# Mutations in an antibody Fv designed against HNT1

The target was HNT1 from *Hepatospora eriocheir*.

Target sequence: MKQSCIFCDILKDNKNIIYQTDKVFVLFDRYPRSNSHFLIIPKEHSPHLTIVKDNDLSETILLAKRIAQFLGMNSYNICQNNVFGQIINHFHLHLIEANESGNVLSEEKDLDQNEYEKIVKEKTLLFRDLY

Starting heavy and light variable domains, each numbered sequentially: VH: EVQLVQSGAEVKKPGASVKVSCKASGYTLRNDYMYWVRQAPGQGLEWIGEIFVYLYYTNFNEKFKSRATLTVDTSTSTAYLELSSLRSEDTAVYYCARSSDEDYWGQGTLVTVSS VL: DIQMTQSPSSLSASVGDRVTITCKASQNINKYLAWFQQKPGKAPKGLIRSADKLESGVPSRFSGSGSGTDFTLTISSLQPEDFATYYCQQEYDRVTTFGQGTKVEIK

Computed backbone of the complex, before any changes:
């Protein structure tokens, strides 16, 4: 029986992380609902919004804002699930750019491993210029 | 209702590769760890590695890290272990297992490596 | 890696006997320990999780105890179907490890 959090495990291994600060890290969703579907995640493990430290919460939402500005997003959603609809019990924001067919209500795209790793590399290089 | 059904026995020569499949039914493969274990004849259980499908996260026993690959095809609900550069000591029964609220194991796949 | 050492490596017992198997971890693993039963030619079957919680469908004659580094599996009254090999597994670390196994044989 596995007793760890996948987000904490990814952070520890520093695998497939697009961008990170002292307090927050960014992943690309493996089942994206658009061409730009990011997970923005405080490094400190807190399950839900009401438990997240104010400074971590602030840095998380501000990073989401910076990414949306940087990518020139015109139409997008930010969503965050607490218990209901929450698959991974570690607070995180979804940032989903709407495109021709994408938003939080659209169908997920099932990326294969090669596609996922290619996107991670591309976004990692792009985000070097985030600030 | 949960089942893990593995591919059949394989006979391989040293230096070859083997790809063992593990088909899951009765649950969603997406949001959980799946791990692989092997057992050489007359020996104990040896953990090979794990995959978390949702994020393509893999983690390996260092012994296997350079030779083992874990993948999943979610369209067929099938996990795969590929082990390359086979040696005679890789002769074993290979198991897939799901470690969540309930313990589920595949039936095992015998891989025999002989010259 | 966290090393798991089982004792004894084998034992002989009669139906109705109380059987005790121990598992020692090389470092503190809290209660993140599982016990498995394996019969020849079969996959392992989970018995105990979190050191002392019975898996669904496991007979009440099986029990687990311990925390930290020292753990015990007990079969209160051995039945004919309990002759098997038993393994402990730690799930505390990301790299999980098994004990070497304890074979329970008919006397």
């Amino acid at each position: 029986m596995k007793q760890s959090c996948i987000f904490c495990d990814i952070l520890k291994d520093n695998k497939n992380i697009i961008y990170q600060t002292d307090k927050v890290f960014v992943l690309f969703d493996r089942y994206p609902r658009s061409n730009s579907h990011f997970l923005i995640i405080p490094k400190e493990h807190s399950p839900h919004l009401t438990i997240v430290k104010d400074n971590d919460l602030s840095e998380t939402i501000l990073l989401a804002k910076r990414i949306a500005q940087f990518l020139g997003m015109n139409s997008y959603n930010i969503c965050q699930n607490n218990v209901f609809g929450q698959i991974i019990n570690h607070f995180h924001l979804h940032l989903i750019e709407a495109n021709e067919s994408g938003n939080v209500l659209s169908e997920e795209k099932d990326l294969d491993q090669n596609e996922y790793e290619k996107i991670v590399k591309e976004k990692t290089l792009l985000f070097r210029d985030l600030y | 209702e949960v089942q893990l059904v593995q591919s059949g026995a394989e006979v391989k020569k040293p230096g070859a590769s083997v790809k063992v499949s593990c088909k899951a039914s009765g649950y969603t493969l997406r949001n959980d760890y799946m791990y692989w274990v092997r057992q050489a004849p007359g020996q104990g259980l040896e953990w090979i590695g794990e995959i978390f499908v949702y994020l393509y996260y893999t983690n390996f026993n260092e012994k296997f890290k350079s030779r083992a690959t874990l993948t999943v095809d979610t369209s067929t609900s099938t996990a795969y272990l590929e082990l390359s550069s086979l040696r005679s000591e890789d002769t074993a029964v290979y198991y897939c297992a799901r470690s969540s609220d309930e313990d589920y194991w595949g039936q095992g796949t015998l891989v025999t490596v002989s010259s | 890696d966290i090393q798991m050492t089982q004792s004894p490596s084998s034992l002989s017992a009669s139906v109705g006997d109380r059987v005790t198997i121990t598992c020692k971890a090389s470092q503190n693993i809290n209660k993140y320990l599982a016990w498995f039963q394996q019969k020849p030619g079969k996959a392992p079957k989970g018995l105990i999780r979190s050191a002392d919680k019975l898996e669904s469908g496991v007979p009440s004659r099986f029990s687990g105890s311990g925390s930290g580094t020292d753990f015990t599996l007990t079969i209160s009254s051995l039945q004919p179907e309990d002759f098997a090999t038993y393994y402990c597994q730690q799930e505390y670390d990301r790299v999980t490890t098994f004990g070497q196994g304890t074979k329970v044989e008919i006397k």

Everything reported here about structure and binding came from computational predictions rather than measurements.

## Heavy Tyr56Phe

Heavy Tyr56, in CDR-H2, lay against target Arg30, Leu111, Asp112, Gln113 and Tyr116. It formed hydrogen bonds with Arg30 and with the backbone of Leu111 and Gln113. With Tyr56Phe, predicted binding stayed about level, and the starting design remained the baseline, the best design so far.

Phenylalanine lost the hydrogen bonds and the contact with target Leu111 but kept the other packing. The ring therefore appeared to matter more than the hydroxyl, whose bonds may only have repaid the cost of removing it from water.

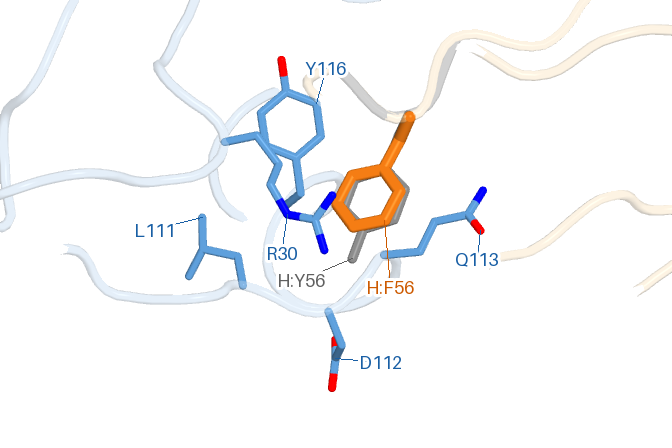
Heavy Tyr56Phe, with the old side chain in gray, the new one in orange, and target Arg30, Leu111, Asp112, Gln113 and Tyr116 in blue. These views use one predicted model apiece and draw its polar contacts as dashes; a bond that most other predictions lack is treated as absent in the text.

## Heavy Tyr54Gln

Heavy Tyr54, also in CDR-H2, hydrogen-bonded to target Asp29 and rested against Asp29, Tyr31 and Ile88. Tyr54Gln appeared to hurt predicted binding severely and was discarded.

The variant could not be placed reliably on the target, so its contacts were unknown. Glutamine can form hydrogen bonds, but its flexible, polar side chain was probably a poor substitute for a broad ring among these target loops.

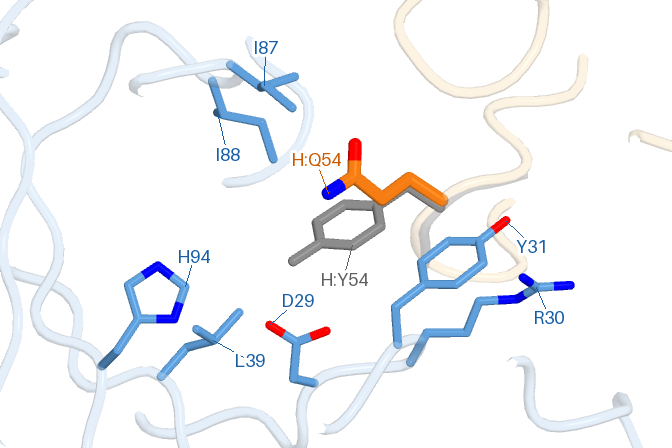
Heavy Tyr54Gln with target Asp29, Arg30, Tyr31, Leu39, Ile87, Ile88 and His94.

## Heavy Tyr57Thr + light Tyr32Lys

Heavy Tyr57, in CDR-H2, covered the helical target residues Ile6, Asp9, Ile10 and Asp13 and hydrogen-bonded to Asp13. Light Tyr32, in CDR-L1, touched target Gln3. With both mutations made, binding was predicted to be poorer, and neither was kept.

Thr57 touched only target Lys15, and Lys32 found no stable partner. Neighboring contacts shifted as well: heavy Tyr54 traded packing on target Asp29 and Ile88 for Arg30, while heavy Leu55 left target Phe7 and gained a backbone hydrogen bond to Asn16. Uncovering the helix was a plausible cause, but the effects of the two mutations could not be separated.

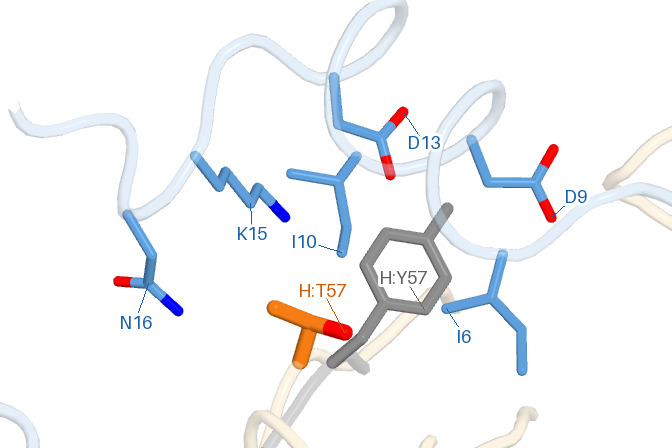
Heavy Tyr57Thr with target Ile6, Asp9, Ile10, Asp13, Lys15 and Asn16.

## Heavy Phe52Tyr

Heavy Phe52, in CDR-H2, packed against target Ile6. The prediction for Phe52Tyr was better binding, and this variant became the baseline.

Tyrosine kept the Ile6 contact, and its hydroxyl found no target partner. In the heavy framework, Thr71 gained a contact with target Gln113 and the Val72 backbone hydrogen-bonded to it, while heavy Tyr54 lost its packing on target Asp29. A small adjustment of the pose may have been responsible, since the contacts at position 52 did not explain the gain.

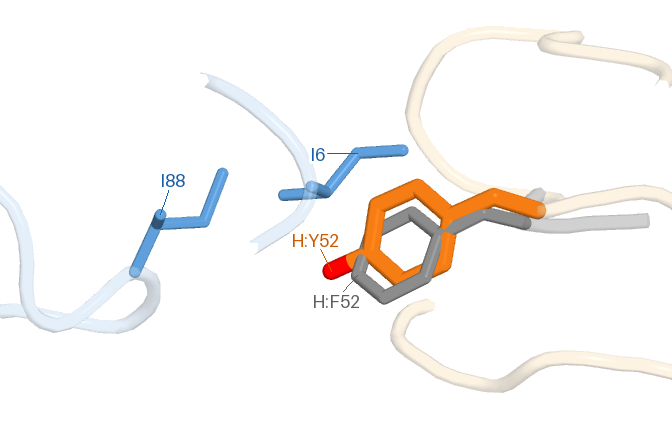
Heavy Phe52Tyr with target Ile6 and Ile88.

## Heavy Leu55Phe

In the new baseline, heavy Leu55 of CDR-H2 touched target Phe7 and Ile10. Leu55Phe was expected to strengthen binding and was carried forward alongside Tyr52.

Phenylalanine kept both contacts and also reached target Ile6, Ile88 and the strand residues Leu27 and Leu39. The larger ring probably filled a hydrophobic pocket that leucine had only partly occupied. Elsewhere, heavy Tyr35 met target Lys2, the heavy Val53 backbone hydrogen-bonded to target Arg30, and heavy Tyr54 exchanged packing on target Ile88 for Asp29. The recently gained framework contacts with target Gln113 disappeared.

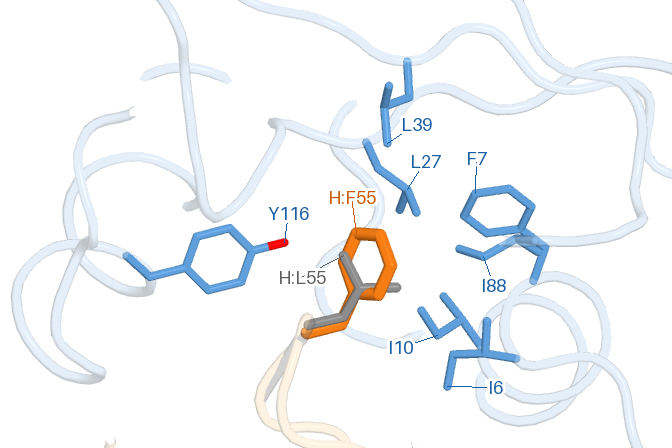
Heavy Leu55Phe with target Ile6, Phe7, Ile10, Leu27, Leu39, Ile88 and Tyr116.

## Heavy Tyr52Phe

Heavy Tyr52 still rested on target Ile6, now with Phe55 nearby. Reverting it with Tyr52Phe left computed binding about where it was, and the baseline kept tyrosine.

The Ile6 contact survived, although heavy Tyr35 and Glu50 no longer packed against target Lys2. The earlier advantage of the hydroxyl thus seemed to depend on context, and either ring served once Phe55 was present.

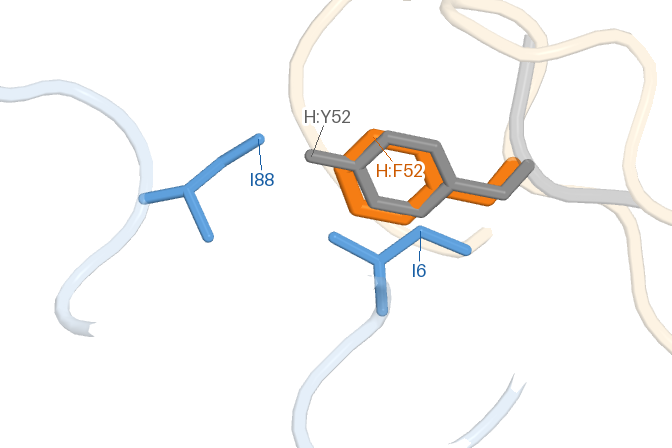
Heavy Tyr52Phe with target Ile6 and Ile88.

## Heavy Phe55Ile

Heavy Phe55 sat among target Ile6, Phe7, Ile10, Leu27, Leu39 and Ile88. Phe55Ile appeared to do great harm to predicted binding and was not retained.

No dependable model of the complex emerged. Because leucine, of the same size, had supported a defined pose, lost volume alone seemed an incomplete explanation. Isoleucine branches next to the backbone, which may have distorted the loop or kept the side chain out of the pocket.

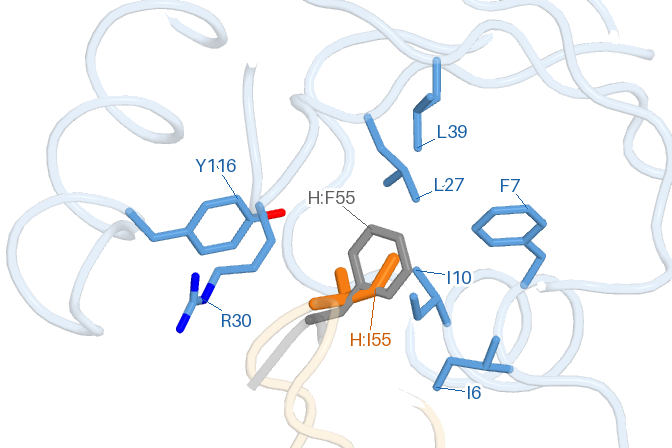
Heavy Phe55Ile with target Ile6, Phe7, Ile10, Leu27, Arg30, Leu39 and Tyr116.

## Heavy Asn59Arg

Heavy Asn59, in CDR-H2, had no persistent contact with the target. With Asn59Arg, modelled binding was comparable to that of the baseline, which was left unchanged.

Arginine formed a salt bridge with target Asp9 but also approached the positively charged target Lys2. Light Arg94 likewise came near target Lys12, and heavy Glu50 lost its packing on target Lys2. Attraction and repulsion may have roughly cancelled on this surface of mixed charge.

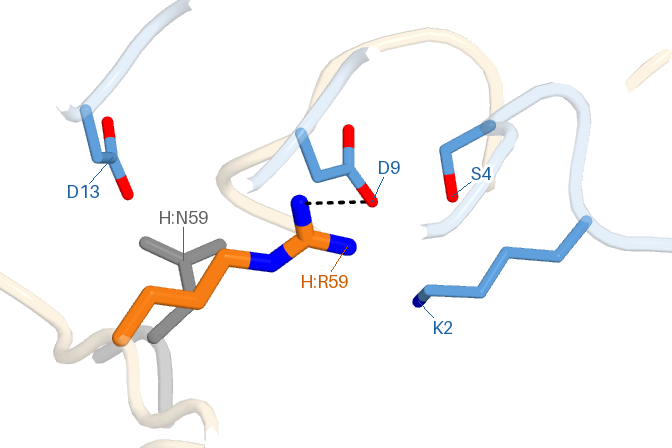
Heavy Asn59Arg with target Lys2, Ser4, Asp9 and Asp13.

## Light Glu91Leu

Light Glu91, in CDR-L3, lay against target Met1 and Lys2 and hydrogen-bonded to the backbone of both. For Glu91Leu, the prediction was no real difference in binding, and glutamate stayed.

Leucine only grazed these residues and lost the hydrogen bonds. The carboxylate thus seemed dispensable in this baseline, perhaps because a side chain of similar bulk could occupy its space without the cost of burying a charge.

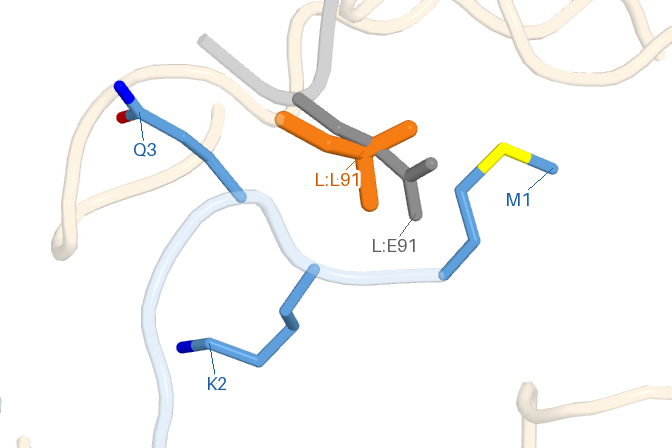
Light Glu91Leu with target Met1, Lys2 and Gln3.

## Heavy Tyr33His

Heavy Tyr33, in CDR-H1, hydrogen-bonded to target Asp9. Tyr33His was expected to make binding much weaker and was dropped.

The shorter histidine held no lasting target contact. Heavy Tyr35 also lost target Lys2, the heavy Val53 backbone lost its bond to target Arg30, and heavy Phe55 lost target Ile88. These scattered losses suggested that the tyrosine helped position the surrounding residues, beyond supplying a hydrogen bond.

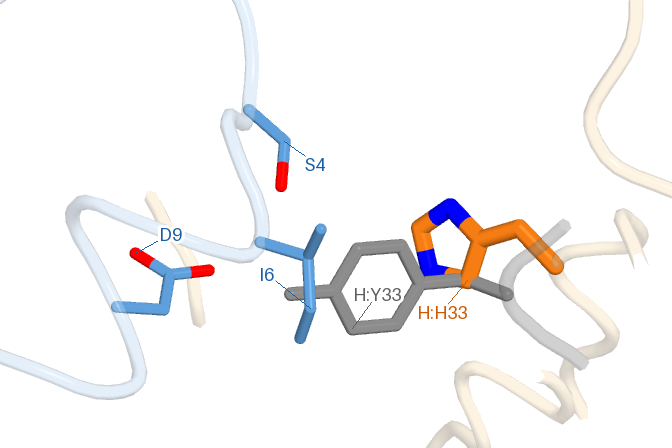
Heavy Tyr33His with target Ser4, Ile6 and Asp9.

## Heavy Tyr54Leu

Heavy Tyr54 now packed against target Asp29, Arg30 and Tyr31, with a hydrogen bond to Asp29 and another from its backbone to Arg30. Tyr54Leu lowered predicted binding, so tyrosine was retained.

Leucine touched target Arg30, Tyr31 and Ile88 but lost both hydrogen bonds and the packing on Asp29. Heavy Phe55 gained a contact with target Arg30, and heavy Tyr35 lost target Lys2. Together with the larger predicted loss for glutamine in the starting design, this suggested that the site favored both nonpolar surface and a polar tip able to reach Asp29.

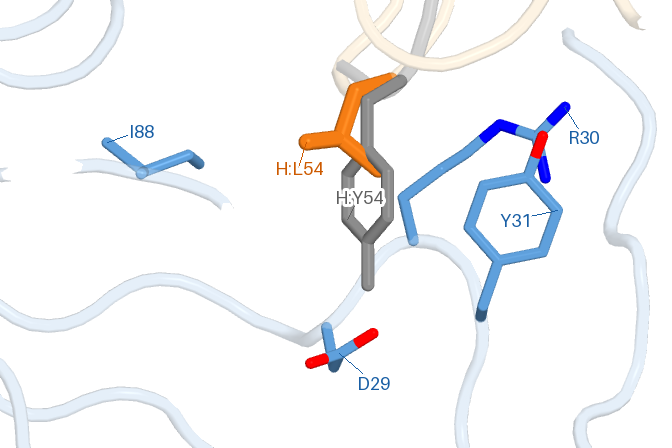
Heavy Tyr54Leu with target Asp29, Arg30, Tyr31 and Ile88.

## Heavy Tyr56Phe + heavy Tyr57Phe

Heavy Tyr56 lay against target Arg30, Asp112, Gln113 and Tyr116, hydrogen-bonding to Arg30 and the backbone of Leu111 and Gln113. Heavy Tyr57 covered target Ile6, Asp9, Ile10 and Asp13 and hydrogen-bonded to Asp13. Together, Tyr56Phe + Tyr57Phe appeared to help predicted binding greatly, and both entered the baseline.

Each ring kept its packing and lost its hydrogen bonds. Heavy Thr74 gained a hydrogen bond to target Arg30, light Tyr32 reached target Lys2, and light Glu91 formed a backbone-to-backbone bond with target Gln3. Heavy Tyr33 lost its bond to target Asp9, and heavy Phe55 lost target Ile88.

Removing the hydroxyls may have made the rings cheaper to bury and let the Fv settle differently. Tyr56Phe alone had been neutral in the starting design, but Tyr57Phe was never tested alone, so the gain could be assigned only to the pair.

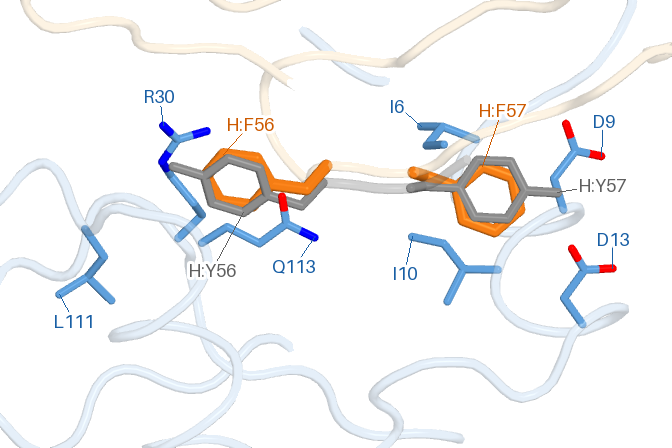
Heavy Tyr56Phe + heavy Tyr57Phe with target Ile6, Asp9, Ile10, Asp13, Arg30, Leu111 and Gln113.

## Heavy Tyr52Asp

Heavy Tyr52 continued to pack against target Ile6. With Tyr52Asp, binding was predicted to be far poorer, and the mutation was rejected.

The position of the Fv on the target became uncertain. Both aromatic residues had been accommodated here, so the likely problem was a short, charged side chain replacing a ring beside a hydrophobic residue.

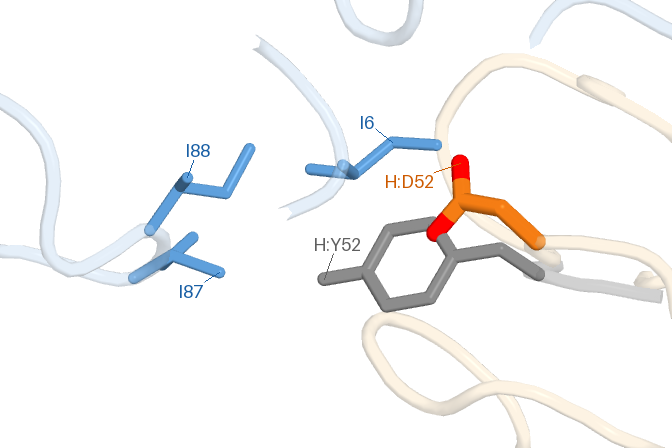
Heavy Tyr52Asp with target Ile6, Ile87 and Ile88.

## Light Asp93Asn

Light Asp93, in CDR-L3, made only a glancing contact with target Lys2. The computed verdict on Asp93Asn was much worse binding, and aspartate was kept.

Asparagine had no consistent target contact. Heavy Glu50 lost its packing on target Lys2, and heavy Thr74 and the Tyr54 backbone lost their bonds to target Arg30. Heavy Tyr33 regained target Asp9, and heavy Ser99 engaged target Met1 and Lys2. The negative charge may have attracted Lys2 or shaped CDR-L3, but so marginal a contact did not explain the size of the effect.

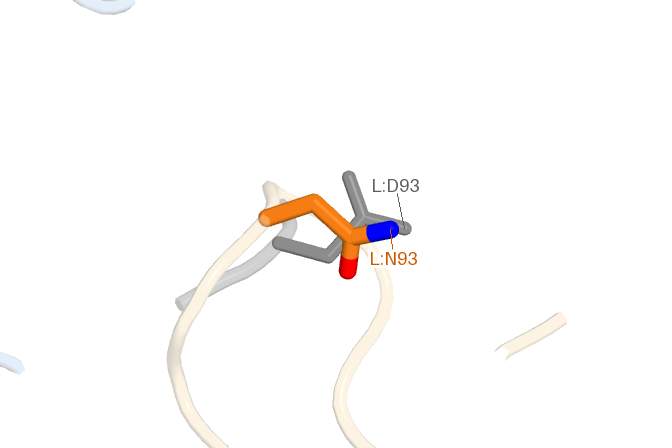
Light Asp93Asn, with the old binder laid onto the new pose and no target residue close enough to be drawn.

## Light Glu91Ala

Light Glu91 now hydrogen-bonded to the backbone of target Met1 and, through its own backbone, to that of Gln3. Glu91Ala was expected to weaken binding sharply and was not adopted.

Alanine only brushed target Met1, Lys2 and Gln3. Heavy Thr74 lost its bonds to target Arg30 and Asp110, and the heavy Tyr54 backbone lost its bond to Arg30. New contacts of heavy Tyr33, heavy Phe55 and light Phe36 with target Asp9, Ile6 and Met1, respectively, did not compensate. Since leucine had been tolerated, lost bulk was a likelier cause than lost charge, although the two mutations were made in different baselines.

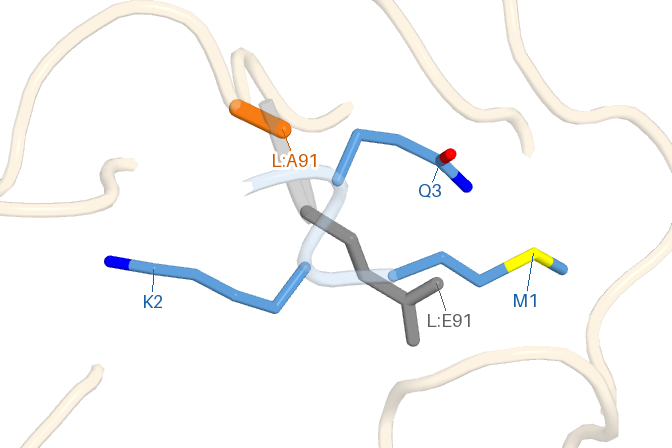
Light Glu91Ala with target Met1, Lys2 and Gln3.

## Final design and preferences of the target

The best design carried heavy Phe52Tyr + Leu55Phe + Tyr56Phe + Tyr57Phe, all in CDR-H2, with the light chain unchanged. Its interface was modelled with confidence, and its predicted binding was far better than that of the starting design.

Final sequences: VH: EVQLVQSGAEVKKPGASVKVSCKASGYTLRNDYMYWVRQAPGQGLEWIGEIYVYFFFTNFNEKFKSRATLTVDTSTSTAYLELSSLRSEDTAVYYCARSSDEDYWGQGTLVTVSS VL: DIQMTQSPSSLSASVGDRVTITCKASQNINKYLAWFQQKPGKAPKGLIRSADKLESGVPSRFSGSGSGTDFTLTISSLQPEDFATYYCQQEYDRVTTFGQGTKVEIK

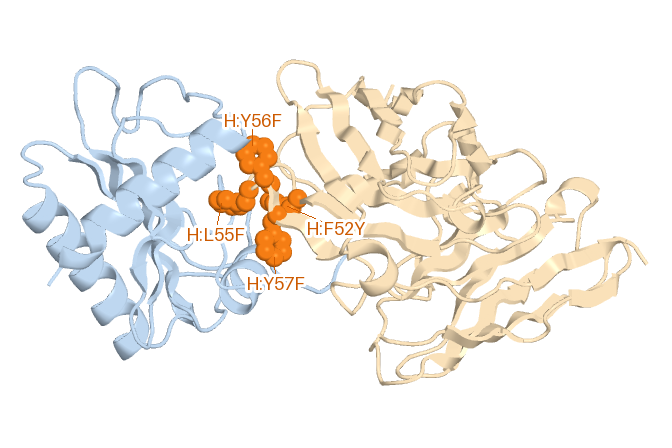
The final complex, with the target in pale blue, the binder in pale orange and the side chains that differ from the start as orange spheres.

The predictions favored an interface carried by aromatic residues in heavy CDR-H2. Position 52 called for either phenylalanine or tyrosine against target Ile6, and position 54 for tyrosine along target Asp29, Arg30 and Tyr31. Phenylalanine was preferred at 55, in the pocket of target Phe7, Ile10, Leu27 and Leu39. Paired phenylalanines were favored at 56, against target Arg30, Asp112, Gln113 and Tyr116, and at 57, over the helix from Ile6 to Asp13.

Near the target's N-terminal residues, the predictions favored keeping heavy Tyr33, light Asp93 and a side chain of glutamate or leucine size at light 91. They argued against smaller or charged replacements for the CDR-H2 rings, isoleucine at heavy 55 and alanine at light 91. An added salt bridge from heavy 59, next to a like charge, brought no predicted benefit. Overall, the models favored well-fitted aromatic packing over additional polar bonds.